# Fitting a helical minibinder to a ChrR-like cupin

An isoleucine stands out on one strand of our target, a ChrR-like cupin domain-containing protein from Ilumatobacter. A 74-residue, three-helix minibinder rests its first and second helices against that side chain.

Target sequence: MGYRSDMTDPETNTAAPTGWTFTDSGAVDWQPIAEKASMKVLGIADGKMIATFKFDAGYVGGVHHHEEPEFSYILEGSMTSQGVHMDAGHAYAAQTGTTHDDFRSETGCTLVSVFKIPG

Starting binder: SPALHRLFMYALLAVYVYAQAEKNGDQELIRMYKDISARFLAIKADPNPDPKDMEKLMKKLEELFALFRKRMAQ

Co-folded model of the target and the binder:
């Protein structure tokens, strides 16, 4: 039995519209990706992923280089990125070629990010 | 290191495969992902990871993605 959409309507006999994915973040489990860091994958389109990340209090991220742009929006809590303190409702956009070398959350936070995946 | 960063990005893509496998009850992909996740977390926790462990993990990721592509083609 093959994979199928969660949004099938028998009367119309249709899945979600072609090329669309609809996801309830509340129905997705957190997956650990590092000490004090977890994620939920919400969707992929045209080689880009939208995901939520949860960082526990005391999280310190490793240094990485942006080979593609990265966009983030803080949903809850607070974090510091590149020396800039950000709270819920704040966002950043990082251009290709920048280095993410100061990323930490003393109190914990949850954020949504859009970024390119390989392949 | 660029190699470790690329491995990390592939591991994030594997989380997507896992989410799809869970939705569809695909126990083979679920099992493969759990092995990958444990190995990836160990590499992330190691300040000086062994390149052979990273290579082994990359091969397991390739196997996961190959099987996933077969599932999506059905």
């Amino acid at each position: 039995m093959g994979y199928r959409s969660d949004m099938t309507d028998p009367e119309t006999n249709t899945a979600a519209p072609t090329g669309w994915t609809f996801t309830d973040s509340g129905a997705v489990d957190w997956q650990p990706i590092a000490e004090k860091a977890s994620m939920k994958v919400l969707g992929i389109a045209d080689g880009k992923m939208i995901a939520t990340f949860k960082f526990d209090a005391g999280y310190v991220g490793g240094v990485h280089h942006h080979e593609e742009p990265e966009f983030s929006y803080i949903l809850e809590g607070s974090m510091t990125s590149q020396g800039v303190h950000m709270d819920a409702g704040h966002a950043y956009a990082a251009q290709t070629g920048t280095t993410h070398d100061d990323f930490r959350s003393e109190t914990g936070c949850t954020l949504v990010s859009v970024f390119k995946i390989p392949g | 290191s660029p190699a470790l960063h690329r491995l990390f990005m592939y591991a994030l893509l594997a989380v997507y495969v896992y989410a799809q496998a869970e939705k569809n009850g695909d126990q083979e992909l679920i099992r493969m992902y759990k092995d990958i996740s444990a190995r990836f977390l160990a590499i992330k926790a190691d300040p000086n990871p062994d390149p052979k462990d990273m290579e082994k993990l990359m091969k397991k990721l390739e196997e996961l993605f190959a099987l996933f592509r077969k599932r999506m083609a059905q």

The isoleucine is target I33. Binder helix 1 also runs across target M39, V41, F115 and P118, while residues around the ends of helices 1 and 3 meet target Y3.

All structures here are computed models, and all binding outcomes are predictions drawn from them, not measurements. Each trial ranks a variant against the incumbent, the best design so far.

## 1. L13->P/D26->L

What do a proline in helix 1 and a leucine in the following loop do?

Result: The pair is predicted to weaken binding greatly. Binder L13 grazes target I44, M49, I117 and P118, and binder D26 hydrogen-bonds to target Y3. The variant cannot be placed reliably. Proline may disrupt the helix, though neither substitution is tested alone.

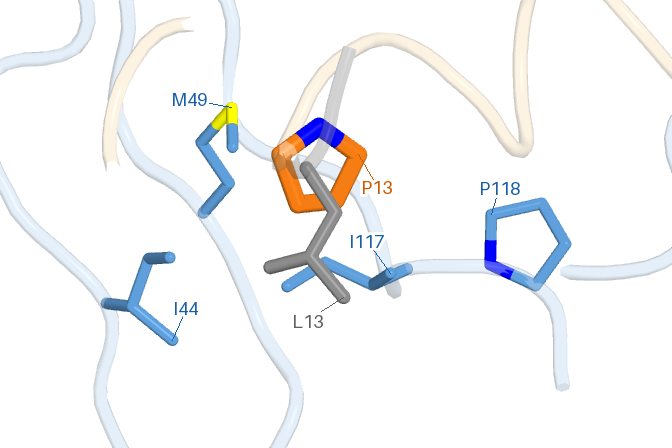
L13->P near target I44, M49, I117 and P118, with the old side chain gray, the new one orange and target residues blue. These views use one predicted model apiece and draw its polar contacts as dashes; the text counts only contacts that most of the models share.

## 2. V15->D/N24->Y

How does helix 1 respond to an aspartate and a tyrosine?

Result: This variant is predicted to bind far worse. Binder V15 sits against target Q31, M39 and V41, while binder N24 meets target Y3 and the R4 backbone. No dependable pose remains, possibly because aspartate brings charge into a largely nonpolar patch.

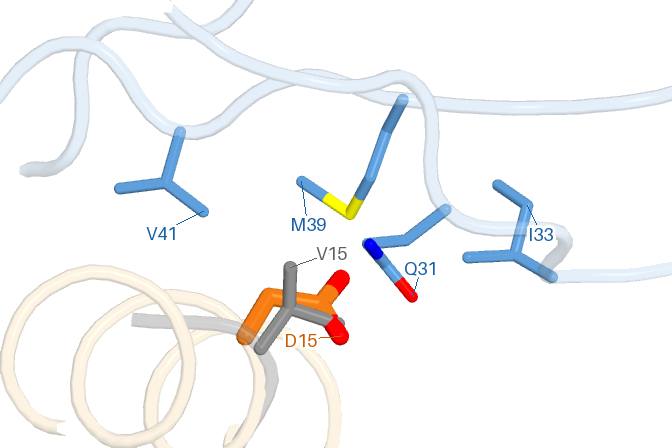
V15->D, overlaid on the incumbent's pose, with target Q31, I33, M39 and V41.

## 3. Y33->H/L41->W

What if helix 2 takes a histidine and a tryptophan?

Result: Predicted binding weakens. Binder Y33 only brushes target Q31, whereas binder L41 fits against target P32, I33 and A34. Tryptophan may be too bulky there, but the new pose is uncertain and histidine could contribute.

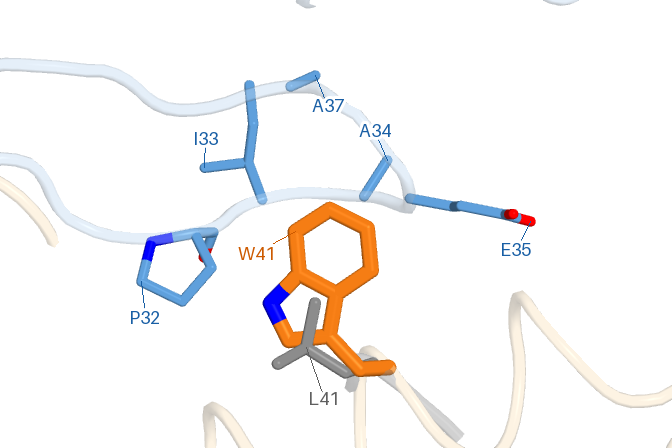
L41->W, overlaid on the incumbent's pose, with target P32, I33 and A34.

## 4. Y10->N

Does a small amide in place of this helix 1 ring matter?

Result: It is predicted to strengthen binding, and Y10->N joins the incumbent. Both side chains touch target P118, so the contacts do not explain the gain. A smaller polar residue may simply sit more comfortably beside that loop.

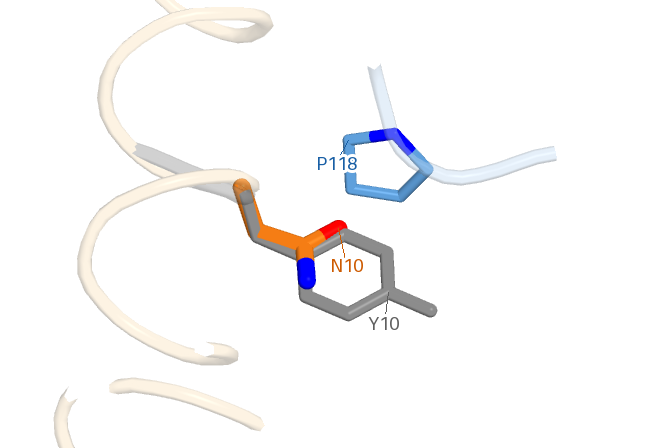
Y10->N beside target P118.

## 5. F68->H

What happens when a helix 3 ring becomes more polar?

Result: The substitution is predicted to be harmless, and the incumbent stays. Histidine gives up phenylalanine's contact with target Y3, and binder N24 and D26 let go of that tyrosine too. These contacts appear to contribute little.

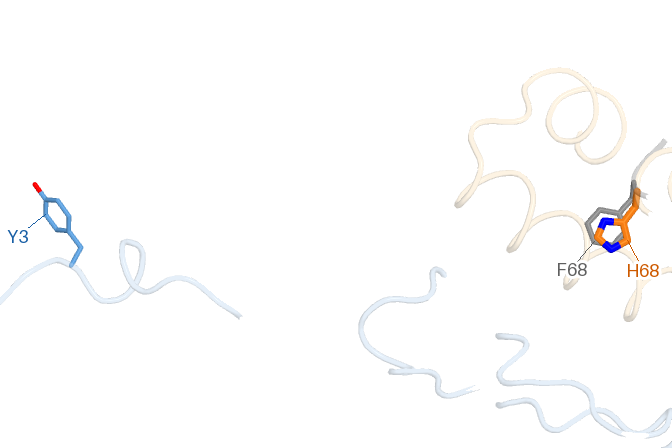
F68->H with target Y3.

## 6. Y18->L

Can leucine stand in for this helix 1 tyrosine?

Result: Predicted binding is about the same, so Y18 stays. Leucine still lies against target Q31, suggesting the ring is dispensable. Binder N24 and D26 again lose touch with target Y3.

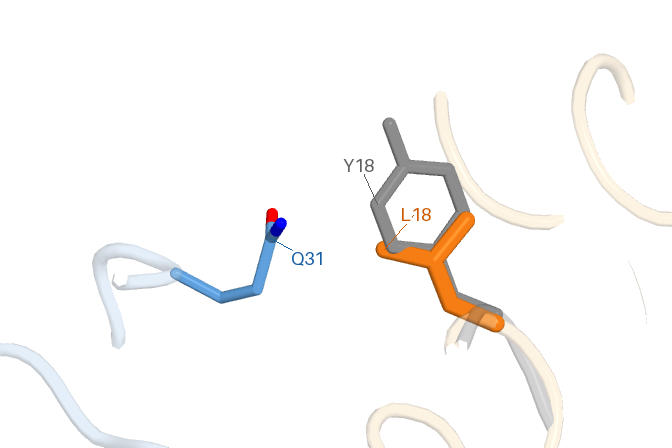
Y18->L beside target Q31.

## 7. Y18->E

And glutamate at the same position?

Result: It is predicted to be very harmful. Where tyrosine leans on target Q31, the glutamate variant has no trustworthy pose. Since leucine is tolerated, the position probably needs nonpolar bulk, or at least no negative charge.

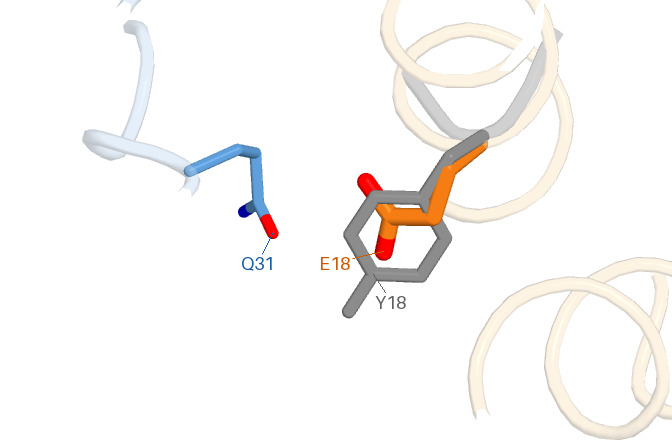
Y18->E, overlaid on the incumbent's pose, with target Q31.

## 8. A45->K

What does a long, charged side chain do here on helix 2?

Result: The variant is predicted to bind worse. Neither residue steadily touches the target, yet the binder shifts, separating its D26 from target Y3 and its F40 from target I33. The effect seems indirect.

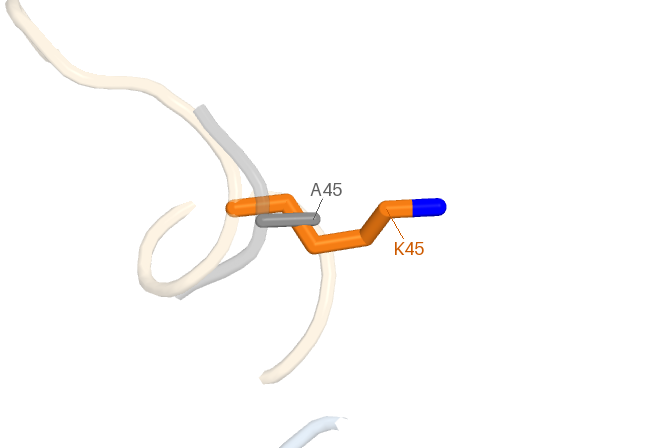
A45->K, with no target residue close enough to draw.

## 9. L13->M/A21->R

How do two longer side chains on helix 1 fare?

Result: Together they are predicted to weaken binding sharply. Binder L13 skims the patch around target I44, and binder A21 just reaches target Y3. The variant's placement is unreliable, so crowding at either site is only a guess.

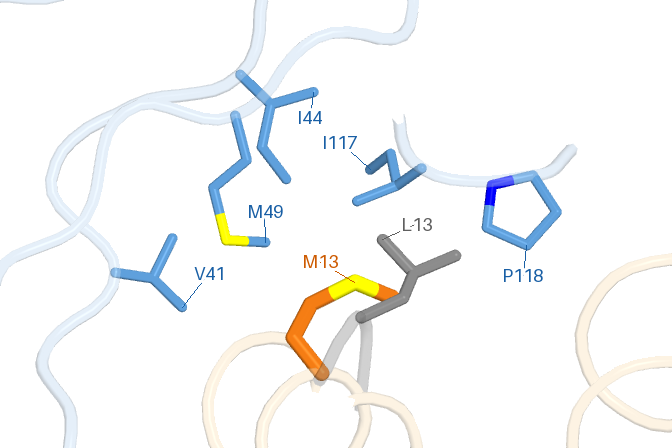
L13->M with target V41, I44, M49, I117 and P118.

## 10. F40->W

What comes of a larger aromatic on helix 2?

Result: Tryptophan is predicted to be helpful and is carried forward. Phenylalanine's packing against target I33 gives way to a hydrogen bond with that residue's backbone, and binder K44 now meets target A34. The indole NH, a donor that phenylalanine lacks, plausibly explains the gain.

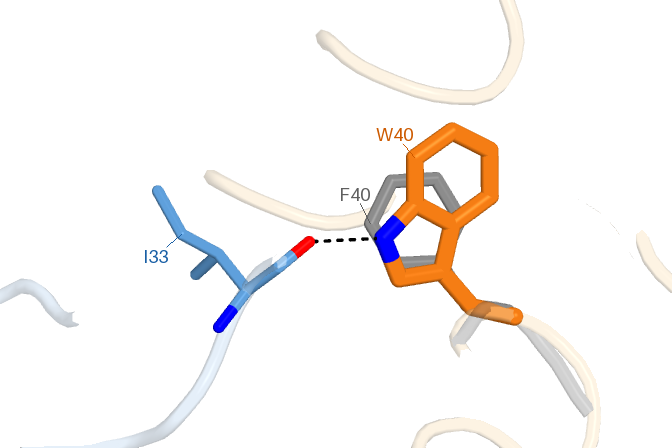
F40->W beside target I33.

## 11. A19->Q

What if an alanine on helix 1 grows into glutamine?

Result: The variant is predicted to bind far better and becomes the incumbent. Alanine makes no lasting contact, but glutamine reaches target V28 and V41 and hydrogen-bonds to the V41 backbone. It seems long enough to lie along the valines while offering its amide to the strand.

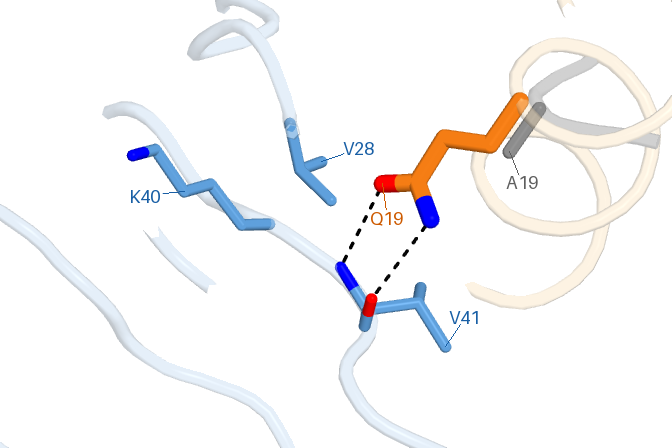
A19->Q with target V28, K40 and V41.

## 12. D26->I

Does a nonpolar residue suit the loop after helix 1?

Result: Isoleucine is predicted to weaken binding. Aspartate's hydrogen bond and packing with target Y3 disappear, binder Q20 and N24 leave that tyrosine, and N24 loses its bond to the target R4 backbone. Trials 5 and 6 shed the D26 contacts harmlessly, so the wider losses or an altered loop are likelier causes.

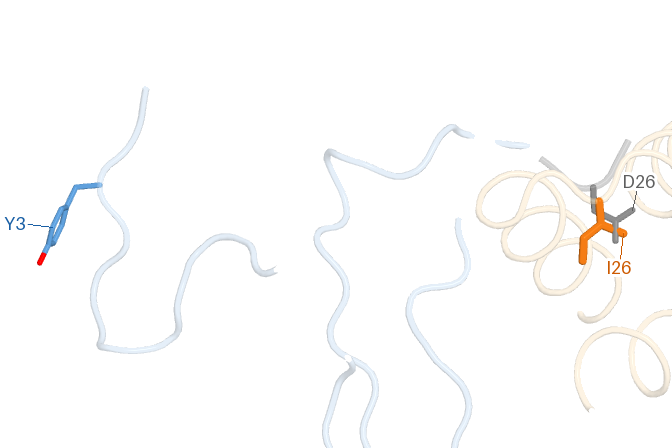
D26->I with target Y3.

## 13. A11->F/E22->R

What follows from adding a ring and reversing a charge on helix 1?

Result: The pair is predicted to strengthen binding, and both enter the incumbent. Neither old residue steadily engages the target. Now binder F11 covers target I33, and binder R22 forms a salt bridge with target D29. Binder Y33 gains a hydrogen bond to target Q31, while binder L12 and L41 release target I33 and A34, respectively. Both new pairings make chemical sense, but their contributions cannot be separated.

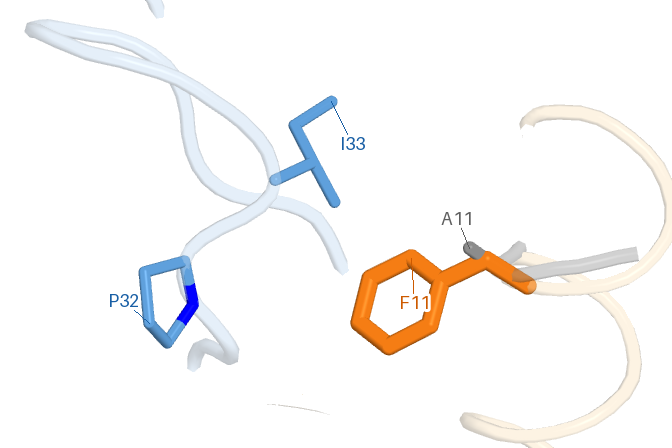
A11->F with target P32 and I33.

## 14. N10->M/Y33->S

How about methionine on helix 1 with serine on helix 2?

Result: This combination is predicted to be harmful. Methionine keeps asparagine's contact with target P118, but serine loses tyrosine's packing and hydrogen bond with target Q31. Its hydroxyl probably falls short, although renewed bulk at binder position 10 could also matter.

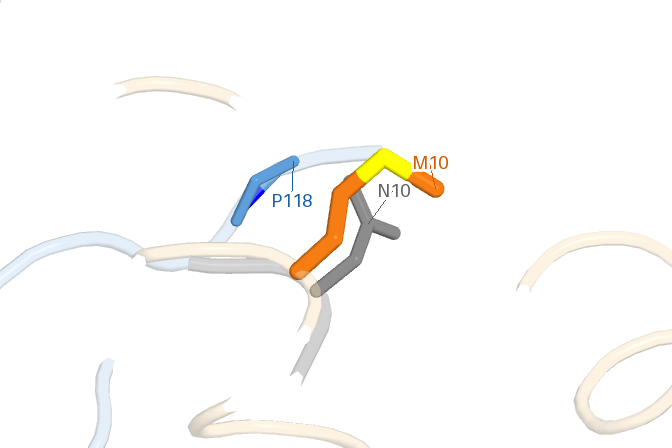
N10->M beside target P118.

## 15. M58->F

Does an aromatic at this helix 3 position make a difference?

Result: Predicted binding hardly moves, and M58 stays. Neither side chain has a persistent contact with the target.

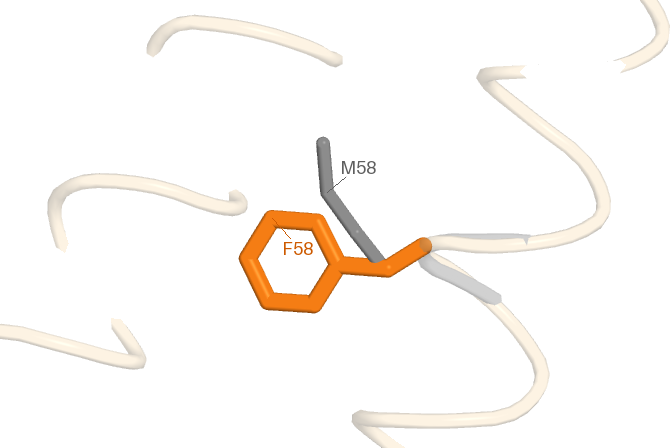
M58->F, with no target residue close enough to draw.

## 16. K23->H

What does histidine do near the end of helix 1?

Result: It is predicted to be neutral and is not adopted. Lysine lightly touches target D9, whereas histidine meets target R4 and M7 and hydrogen-bonds to the D6 backbone. This N-terminal stretch may be too flexible to reward added contacts.

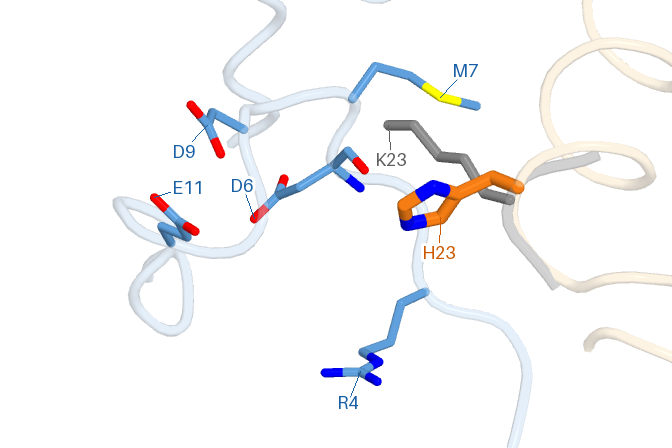
K23->H with target R4, D6, M7 and D9.

## 17. N48->D

What if the loop after helix 2 gains a negative charge?

Result: The variant is predicted to bind about as well, leaving the incumbent in place. Neither amide nor acid steadily contacts the target.

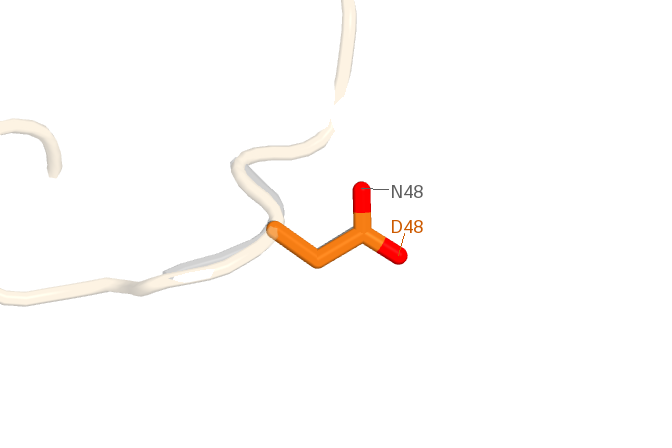
N48->D, with no target residue close enough to draw.

## 18. F8->L

Can leucine replace the phenylalanine early in helix 1?

Result: The swap is predicted to be harmless, though F8 is retained. Leucine loses the ring's contact with target I33, but binder L12 regains its own, perhaps compensating.

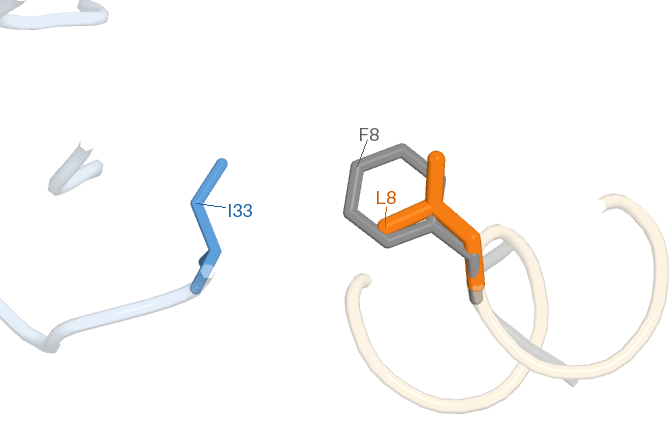
F8->L with target I33.

## 19. M9->H/Q19->M

What happens when helix 1 loses one methionine and gains another?

Result: Binding is predicted to be much weaker. Binder M9 touches target F115 and P118, while histidine keeps only P118. At binder position 19, methionine preserves packing with target V28 and V41 but loses the backbone hydrogen bond. Either loss, or both, could be responsible.

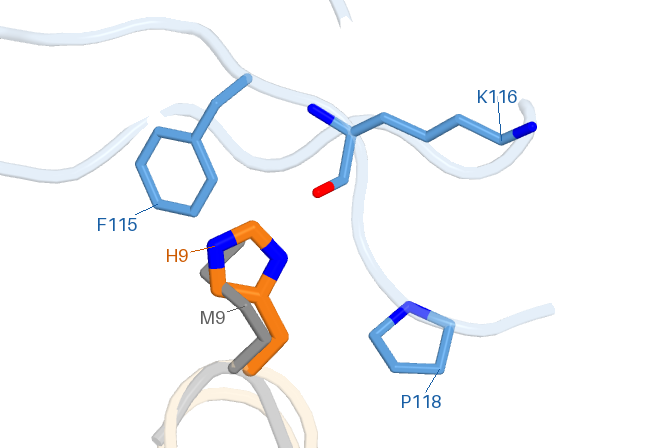
M9->H with target F115, K116 and P118.

## What this target wants from a binder

The best design overall is the incumbent from trial 13, carrying Y10->N/A11->F/A19->Q/E22->R/F40->W. It is predicted to bind far better than the start, and its interface is modeled with confidence.

Final binder: SPALHRLFMNFLLAVYVYQQARKNGDQELIRMYKDISARWLAIKADPNPDPKDMEKLMKKLEELFALFRKRMAQ

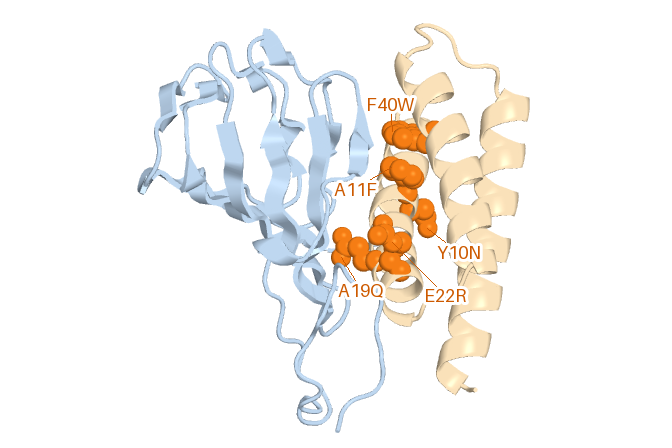
The final complex, with the target pale blue, the binder pale orange and side chains that differ from the start as orange spheres.

The predictions favor a nonpolar face on helix 1. Binder F8 and F11 cover target I33, binder M9 and L12 meet target F115, and binder V15 and Y16 rest on target V41. Binder position 18 accepts tyrosine or leucine against target Q31, while position 10 prefers asparagine to tyrosine beside target P118.

They also favor side chains that hydrogen-bond to the backbone of the target's strands: glutamine at binder position 19 for target V41, and tryptophan at 40 for target I33. Each is supported by a single substitution. The support for binder F11, for R22 opposite target D29, and for keeping binder M9, V15, Y33 and L41 comes from paired substitutions and is less certain.

The predictions disfavor glutamate at binder position 18, isoleucine at 26 and lysine at 45. Paired trials also caution against proline within helix 1 and charge at position 15. Extra contacts with the target's N-terminal stretch bring no predicted gain, so the models point toward covering the nonpolar strand surface and hydrogen-bonding to its backbone.